# Tuning a minibinder against HopPmaJ, change by change

The target was HopPmaJ, a type III effector from Pseudomonadota, and the sequence used here may cover just one domain of it. The site combined aromatic and aliphatic side chains with a rim of charged and polar groups, spread over helices and neighbouring loops.

Target sequence: MQRQIKTGKVSAKMTLEQFLKQLASAPNSIEFKQVIELIEQHYEYTPSSFRNGPEVYNEAGTNEGSCKIFAFAQHEGLSQNDTLACFGAFYREEVLEQPDANNHGNIRAFIQYGWNGIKFDRAALIKK

Starting binder, 64 residues: RRAREERYRTPEGRREMEAYARRRAEDLMLLNPGGWRKYEPPSFIPEEERRLWELLRELEAARR

Co-folded model of the target and the binder:
């Protein structure tokens, strides 16, 4: 019954179900690269513009990691907190531990405005 | 910060700095491949930042 944990290898074999269970049970174990590669494995990506709260607008082809994370989390119905966990150390270390910094505008805006602030102009992800 | 600078004077500490910088560079290239040059690191450890920027330039060149 015990699954082998593969550290240090970015595996194309993790299923979406396995990831969602990990996210629910151990959100602080989620790594940003892990999520991006999971998304690339299971979805076809199209650069898309989107708004994040009243002050952040992302043109298509910019901030593509944030575009993928928000589109994935919206498609999978993730909570605000689980979505933030998908940013990994960018959220845990660079945002949470440094509340007065002015980097990571998409993460900071999402903390403040949540899902109500996210509006895509067209679908960024189509499930494979 | 100062503790990391002192640790980076050892061979083990330098290996840790290299691994940290590489992970950060890879993540940044995935987060914002077209705009990483405007990234403001949360910490300015000179050796760490210099290595980060070197790795980001290498990764960008490899993506072409």
């Amino acid at each position: 019954m015990q699954r082998q944990i593969k550290t240090g290898k970015v595996s194309a074999k993790m299923t979406l179900e396995q990831f969602l269970k990990q996210l629910a049970s151990a959100p602080n174990s989620i790594e940003f690269k892990q999520v991006i590669e999971l998304i690339e494995q299971h979805y076809e990506y199209t650069p898309s513009s989107f708004r994040n709260g009243p002050e952040v607008y992302n043109e298509a082809g910019t901030n593509e990691g944030s575009c993928k994370i928000f589109a994935f989390a919206q498609h999978e119905g993730l909570s605000q907190n689980d979505t933030l966990a998908c940013f990994g150390a960018f959220y845990r270390e660079e945002v949470l531990e440094q509340p007065d910094a002015n980097n990571h505008g998409n993460i900071r805006a999402f903390i403040q405005y949540g899902w109500n602030g996210i509006k895509f102009d067209r679908a960024a992800l189509i499930k494979k | 910060r100062r503790a990391r600078e002192e640790r980076y004077r050892t061979p083990e500490g330098r290996r840790e700095m290299e691994a940290y910088a590489r992970r950060r560079a890879e993540d940044l290239m995935l987060l914002n491949p077209g705009g990483w040059r405007k990234y403001e690191p949360p910490s300015f450890i000179p050796e760490e930042e210099r290595r980060l920027w070197e790795l980001l330039r290498e990764l960008e060149a490899a993506r072409r």

The binder's second helix lay against target F32, K33, I36 and F90 and ended beside target E64 and G65. The loop after it reached target N63, E94, Q98 and N103.

All structures and outcomes here came from a prediction model, so real binding may differ. Each round was compared with the parent sequence, meaning the best design up to that point. Changes always refer to the binder, and target residues are labelled as such.

## 1. R24Y and L28F

R24Y with L28F, both in the second helix, strongly disfavored predicted binding. Binder R24 had formed a salt bridge with target E94, and L28 had rested against target F90. The variant could not be placed reliably, so its contacts were unknown. Two aromatic rings may have crowded this helix face, but neither was tested alone.

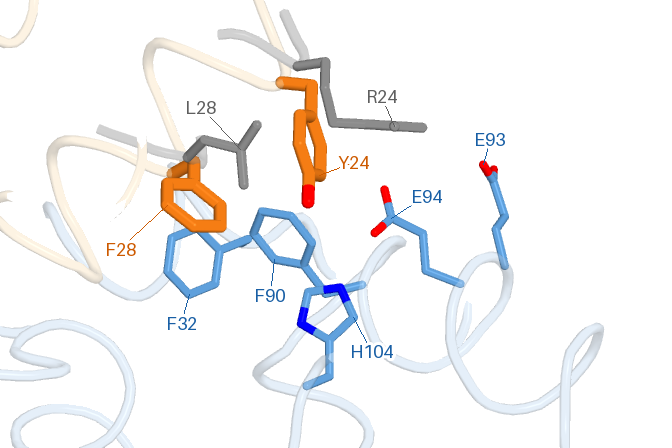
R24Y and L28F overlaid on the parent pose near target F90, E93 and E94, with old side chains gray, new ones orange and target residues blue. Dashes in these pictures mark polar contacts in a single prediction; only those that persist from model to model count as bonds in the text.

## 2. P42T

Scored P42T, in the loop. Verdict: a large predicted gain, and a new parent sequence. Proline had only leaned on target E94 and Q98. Threonine hydrogen bonded to target Q98 and N103 and sat against A101. Binder Y20 and S43 also gained hydrogen bonds to target E93 and E94, respectively, while binder N32 loosened its hold on target N63. Threonine has a hydroxyl and a backbone NH, both missing from proline, which probably suited this polar edge.

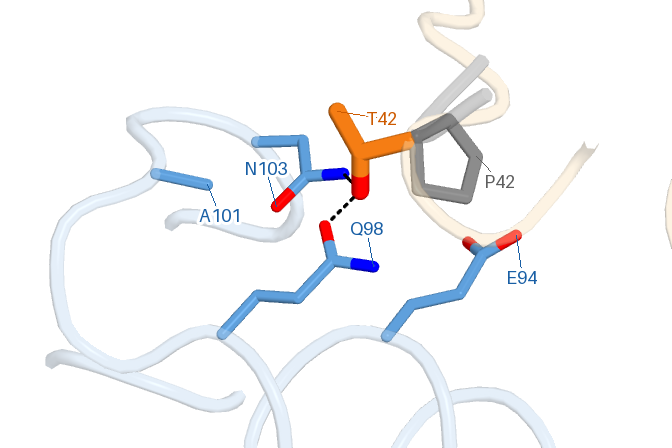
P42T beside target E94, Q98, A101 and N103.

## 3. N32D and E40F

What the loop changes N32D and E40F did to predicted binding was essentially nothing, so the parent stayed. Aspartate remained against target N63 but lost asparagine's hydrogen bond, and phenylalanine gave up the backbone bond from position 40 to target N103. Binder Y39 switched its hydrogen bond from target E94 to N63, and T42 traded one with target N103 for one with E94. These exchanges may have roughly cancelled.

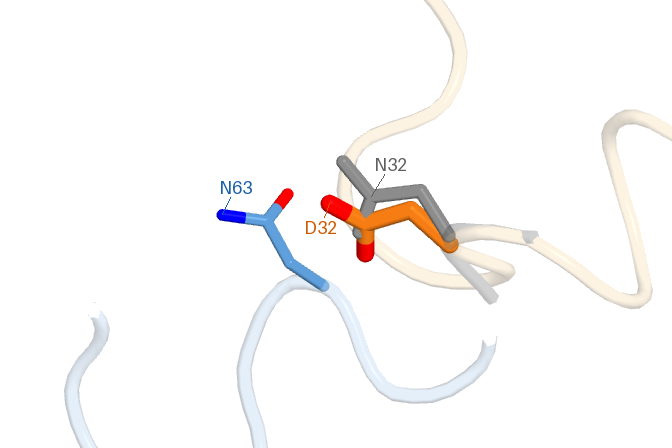
N32D beside target N63.

## 4. N32D and Y39N

The N32D plus Y39N variant was one to drop, with far worse predicted binding. Binder N32 had hydrogen bonded to target N63, while Y39 had lain against target F90, E94 and H104 and bonded to E94. No dependable arrangement emerged for the variant. Since Y39 had taken over bonding to target N63 in round 3, changing both residues may have left that part of the loop unanchored.

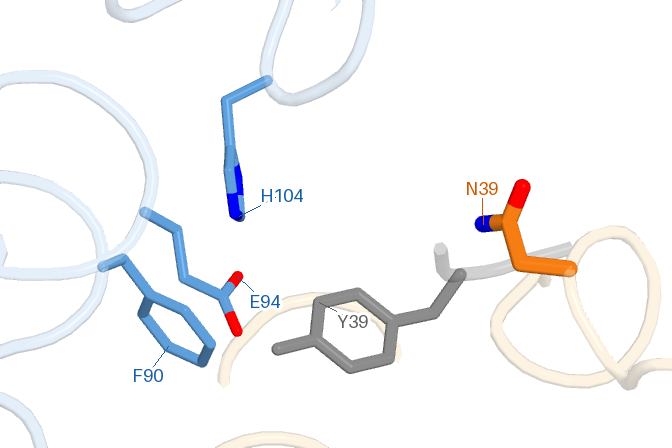
Y39N overlaid on the parent pose near target F90, E94 and H104.

## 5. Y39N and E40F

Y39N with E40F favored predicted binding, and the pair joined the parent sequence. Asparagine gave up tyrosine's contacts with target F90 and E94 and settled on target H104, hydrogen bonding through both side chain and backbone. F40 kept the backbone bond to target N103.

Elsewhere, binder L30 reached target F32, L31 reached target F87, and N32 regained its bond to the backbone of target N63. The salt bridge from binder E26 to target K33 disappeared, as did the bond from T42 to target N103. The smaller residue at 39 may have let the helix seat more closely. Both changes had fared differently alongside N32D, so context evidently mattered.

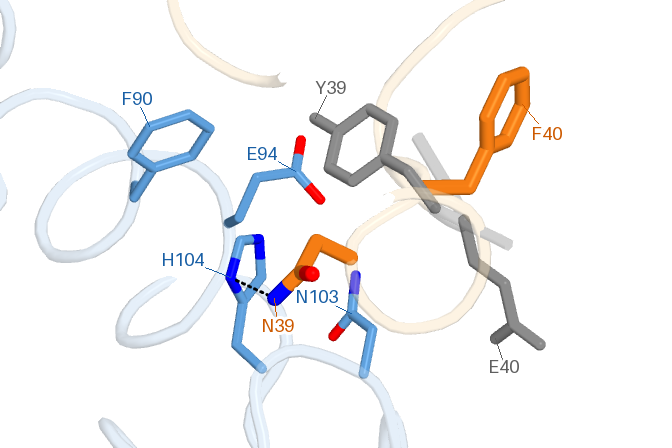
Y39N and E40F near target F90, E94, N103 and H104.

## 6. N39Y and T42D

Scored N39Y with T42D. Verdict: a large predicted loss. Tyrosine still touched target H104 but made neither hydrogen bond, and aspartate only grazed target A101, where threonine had fitted closely. The three contacts gained by binder L30, L31 and N32 in round 5 vanished, although the E26 salt bridge returned. This fitted the idea that N39 helped seat the helix, though a new negative charge near target E93 and E94 could also have hurt.

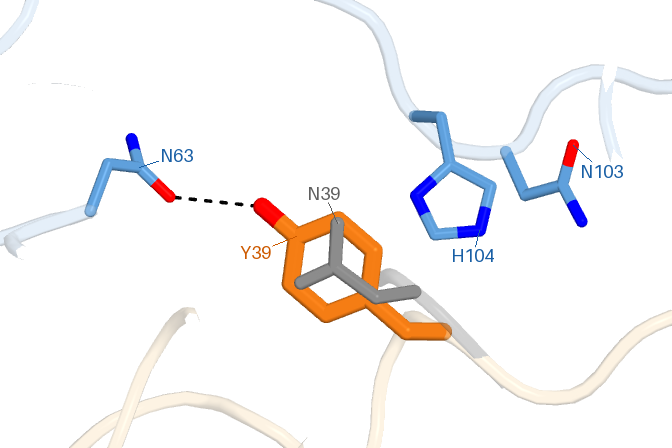
N39Y near target N63, N103 and H104.

## 7. R24H and P41I

The modelled effect of R24H and P41I was to reduce binding sharply. Binder R24 had lain against target F90 and formed salt bridges with E93 and E94, while P41, in the loop, had rested on target E94. The model found no convincing complex. A ring at 24 may have fitted poorly, or the loop may have needed proline's rigidity.

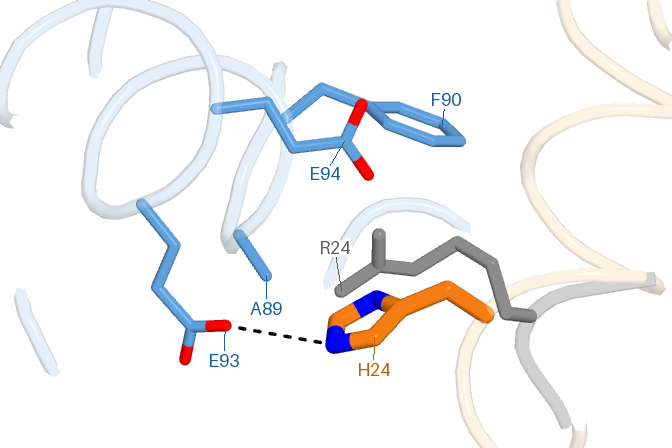
R24H near target A89, F90, E93 and E94.

## 8. K38R

The K38R variant gave no predicted gain and no loss, and was not kept. Both lysine and arginine made a backbone-to-backbone hydrogen bond with target H104. That bond does not involve the side chain, which probably explained the tolerance at this loop position.

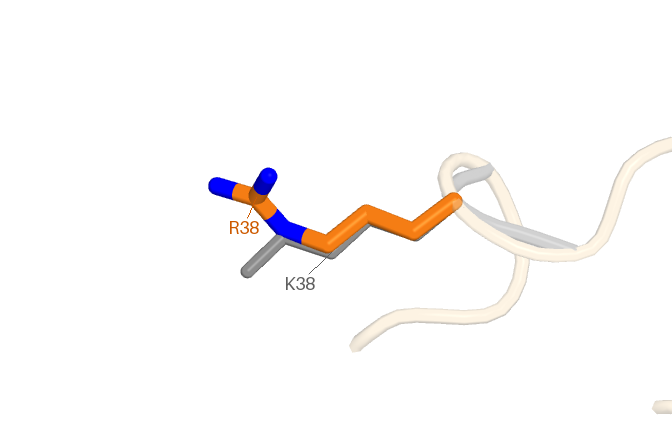
K38R, with no target residue near enough to be drawn.

## 9. E26R

E26R, in the second helix, strongly disfavored predicted binding. Glutamate had only brushed target K33, and arginine found no lasting partner. The binder shifted position, losing the contacts of L30 with target F32, L31 with target F87, and N32 with the backbone of target N63. Repulsion between arginine and target K33 was a plausible cause, since charges can act without close contact.

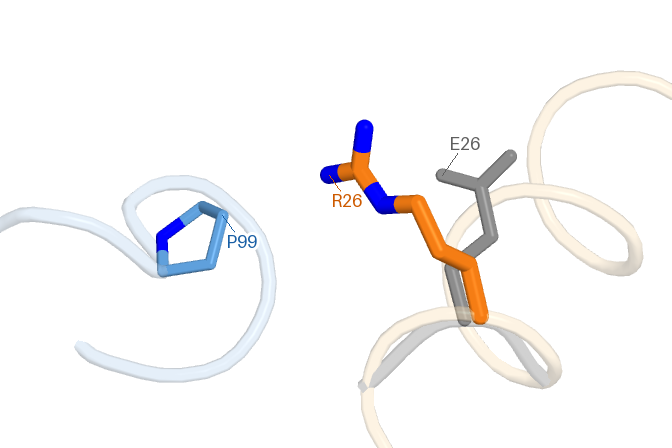
E26R near target P99, with the parent binder overlaid on the variant's pose.

## 10. R24S and E26Q

Scored R24S with E26Q. Verdict: neutral in the prediction, so the parent stayed. Serine lost arginine's contact with target F90 and both salt bridges, while glutamine skimmed target K33 much as glutamate had. Binder S43 gained a backbone hydrogen bond to target E94. The salt bridges thus appeared dispensable, making their loss an unlikely explanation for rounds 1 and 7. Position 26 also did not seem to need a negative charge.

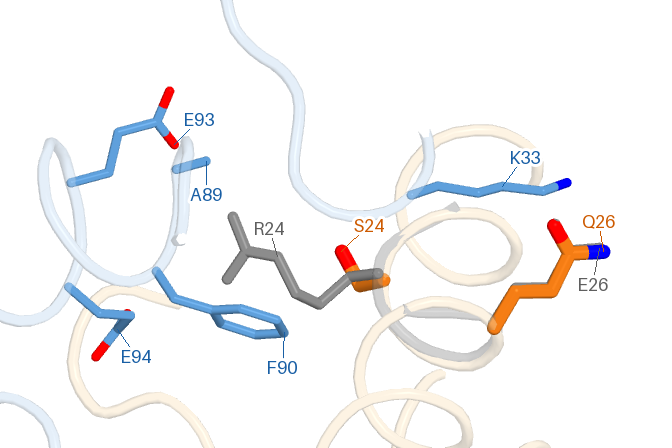
R24S and E26Q near target K33, F90, E93 and E94.

## 11. D27Y and L28I

D27Y and L28I together reduced predicted binding greatly. In the parent helix, D27 had sat against target F32 and F90, and L28 against target F90. The variant had no trustworthy placement. Tyrosine may have been too large for the space, or isoleucine's branch near the backbone may have spoiled the fit. More hydrophobic surface was not automatically useful here.

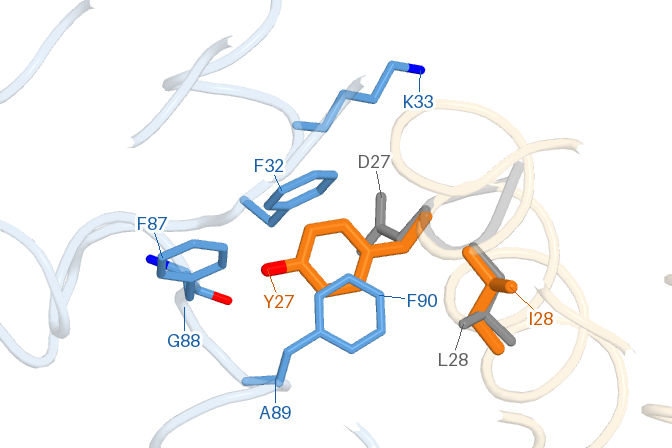
D27Y and L28I overlaid on the parent pose near target F32, K33, F87 and F90.

## 12. N32R and F40W

The N32R plus F40W variant was a drop, predicted to bind far worse. Asparagine had hydrogen bonded to both the side chain and backbone of target N63, whereas arginine merely brushed target E64. Tryptophan kept the backbone bond to target N103. Binder L31 lost its contacts with target G65 and F87, although D27 gained a bond to the backbone of target K33. The disruption clustered around position 32, suggesting that arginine was too long, but tryptophan could not be ruled out.

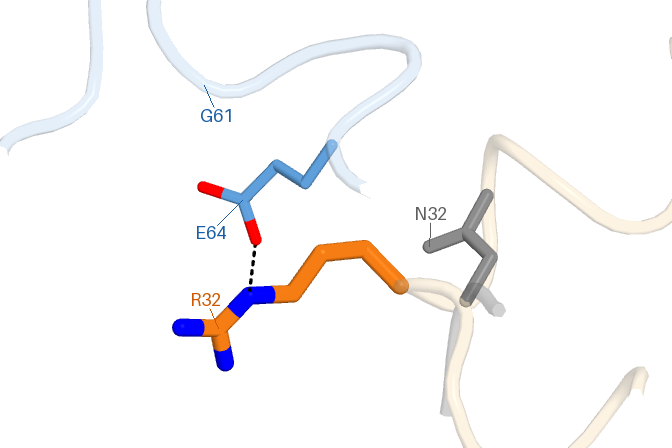
N32R near target G61 and E64, with the parent binder overlaid on the variant's pose.

## 13. Y20F and S43N

Y20F in the helix, with S43N in the loop, favored predicted binding, and both were carried forward. Removing tyrosine's hydroxyl ended its hydrogen bond to target E93 and left F20 without a consistent contact. Serine had only skimmed target E93, E94 and Q98, but asparagine bonded to the backbone of E93 and lay against Q98. Its longer reach offered a likely explanation, though the two changes were never separated.

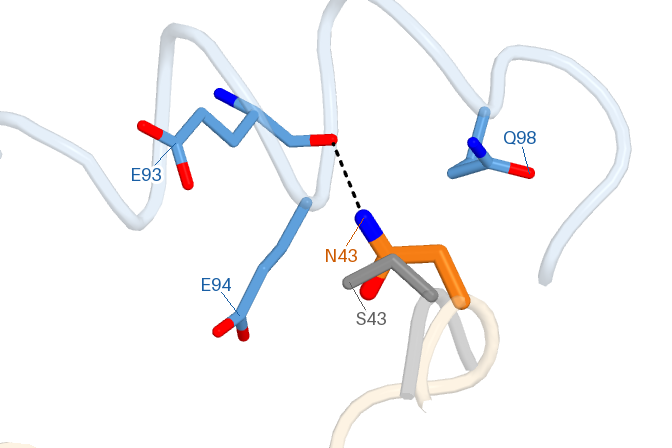
S43N beside target E93, E94 and Q98.

## 14. E26H and N39H

Scored E26H with N39H. Verdict: a large predicted loss. H26 lost even glutamate's faint contact with target K33. H39 stayed against target H104 but exchanged its hydrogen bonds there for one to target N63. Binder L30 lost its backbone bond to target G65, L31 left target F87, and N32 lost its bond to the backbone of target N63. As in round 6, a ring at 39 may have unseated the helix end, though H26 could have contributed.

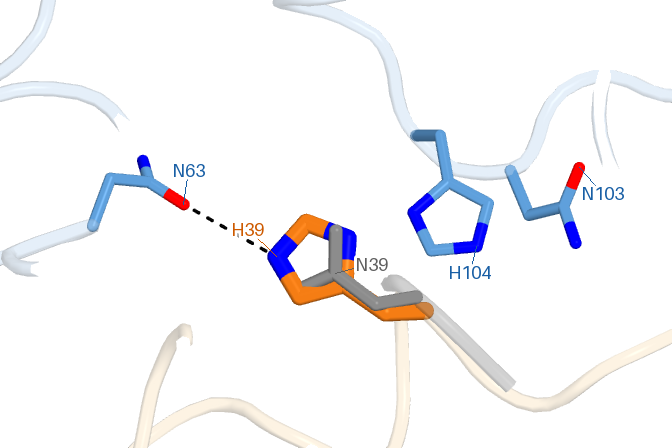
N39H near target N63, N103 and H104.

## 15. L31V

What L31V did to predicted binding was reduce it severely. Leucine, at the helix end, had nestled among target F32, G65, F87 and F90. Valine kept F32, F90 and the backbone bonds to target E64 and G65, but no longer fitted against G65 or F87. Binder N32 lost its bond to the backbone of target N63, and N39 moved a bond from the side chain of target H104 to its backbone. Valine, one carbon shorter, probably underfilled the pocket.

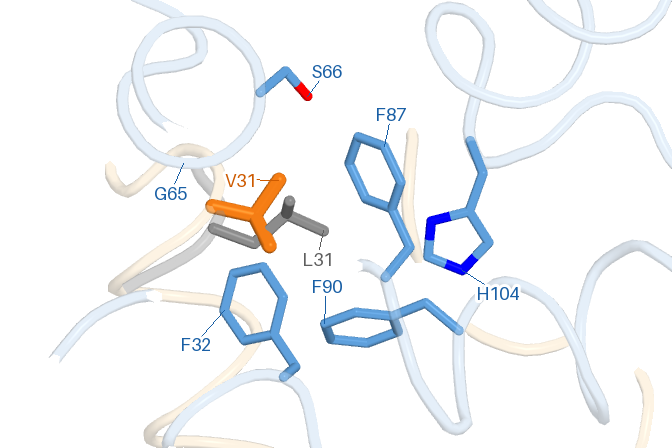
L31V among target F32, G65, F87 and F90.

## 16. L30A and F40M

The L30A plus F40M variant was dropped for worse predicted binding. Leucine had covered target F32 and I36 and made a backbone bond to G65, whereas alanine made only glancing contacts. Methionine preserved the backbone bond to target N103. The backbones of binder K38 and N39 lost their bonds to target H104, although N39 gained one to that residue's backbone. Lost hydrophobic coverage at 30 was a likely contributor, but was not isolated.

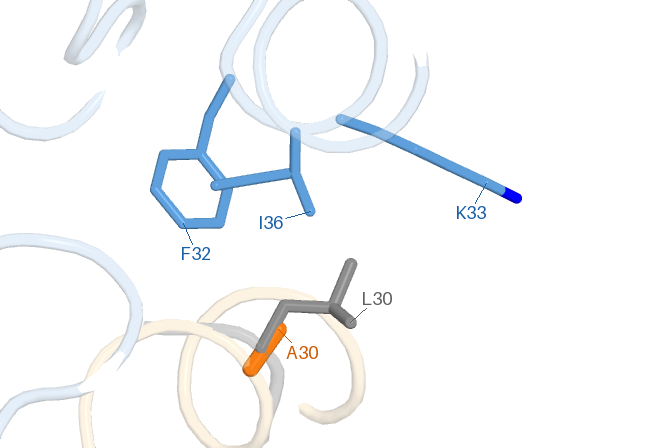
L30A near target F32, K33 and I36.

## 17. K38A

K38A had a neutral influence on predicted binding, and the parent was retained. Alanine made the same backbone-to-backbone bond with target H104 as lysine. Together with round 8, this suggested that neither length nor positive charge mattered much here.

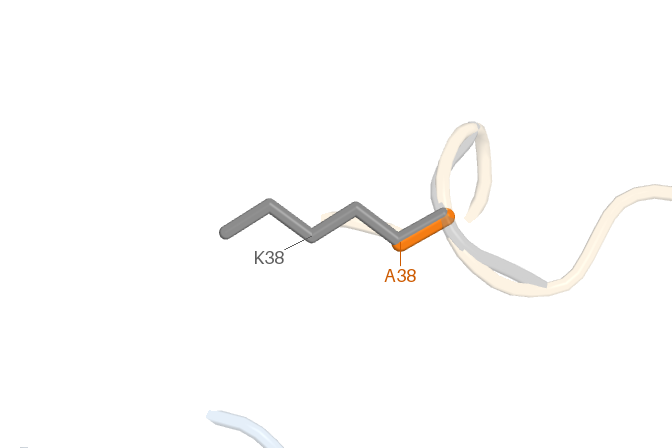
K38A, with no target residue close enough to appear.

## 18. L31R

Scored L31R. Verdict: a large predicted loss. Leucine had filled the pocket lined by target F32, F87 and F90, and with arginine the binder could not be positioned with any certainty. Burying a long, charged side chain among those rings was probably costly. With round 15, this pointed to a need for both the right size and nonpolar character.

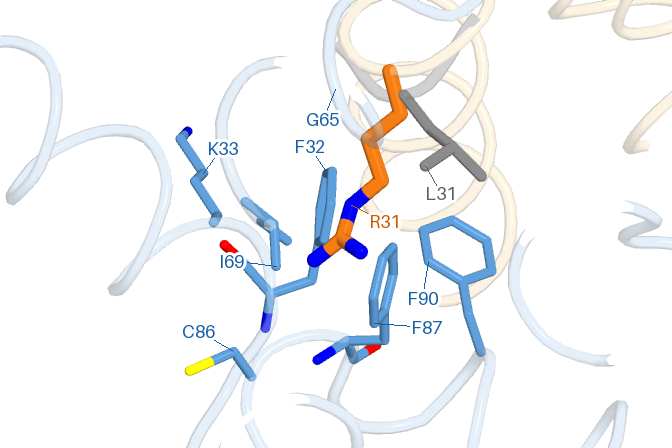
L31R overlaid on the parent pose among target F32, G65, F87 and F90.

## 19. N32Q and P41N

N32Q with P41N reduced predicted binding by a wide margin. Glutamine kept one hydrogen bond to target N63 but lost the one to its backbone. N41 stayed against target E94 and added a bond to Q98. However, binder K38 lost its bond to target H104, T42 left target A101, and N43 lost its bond to target E93, while N39 gained a bond to the backbone of target H104. Glutamine's extra length or the loss of proline's stiffness may have pulled the loop out of alignment.

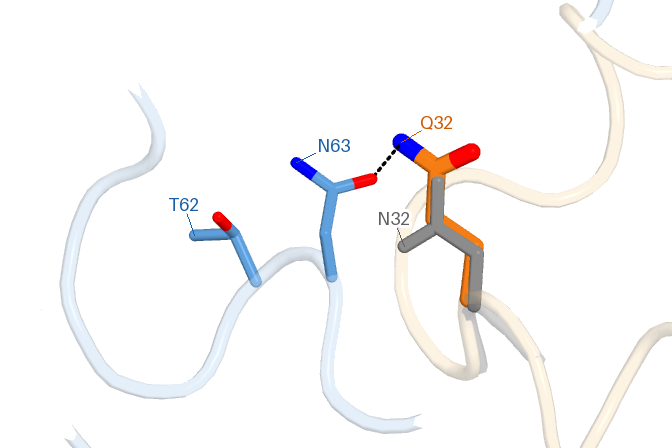
N32Q beside target T62 and N63.

## What this target wants from a binder

The best design came from round 13 and carried Y20F, Y39N, E40F, P42T and S43N. It was predicted to bind far better than the starting design, with a confidently modelled interface.

Final binder: RRAREERYRTPEGRREMEAFARRRAEDLMLLNPGGWRKNFPTNFIPEEERRLWELLRELEAARR

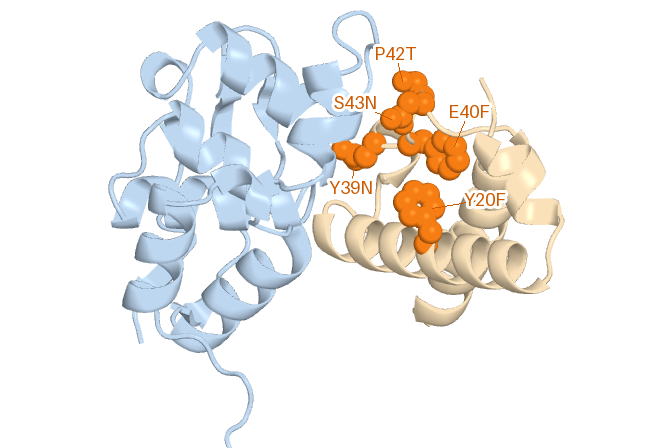
The final complex, with the target pale blue, the binder pale orange and the side chains that differ from the start as orange spheres.

The predictions favored a closely fitted hydrophobic anchor. The clearest case was binder L31 among target F32, F87 and F90, where neither valine nor arginine could substitute. Binder L30, D27 and L28 completed that face and looked best left alone, although they were only changed in pairs.

In the loop, the predictions favored compact polar side chains: asparagine at 32 for target N63, asparagine at 39 for target H104, threonine at 42 by target A101, and asparagine at 43 for target E93 and Q98. Of these, only threonine's benefit was isolated. Positions 38 and 40 bonded through their backbones, and 38 accepted both long and short side chains. The salt bridges of binder R24 appeared optional.

The predictions argued against arginine at 26 and against shortening or charging position 31. With less certainty, because the changes were paired, they also disfavored rings at 24, 27, 28 or 39, longer side chains at 32, alanine at 30, aspartate at 42, and replacing the proline at 41.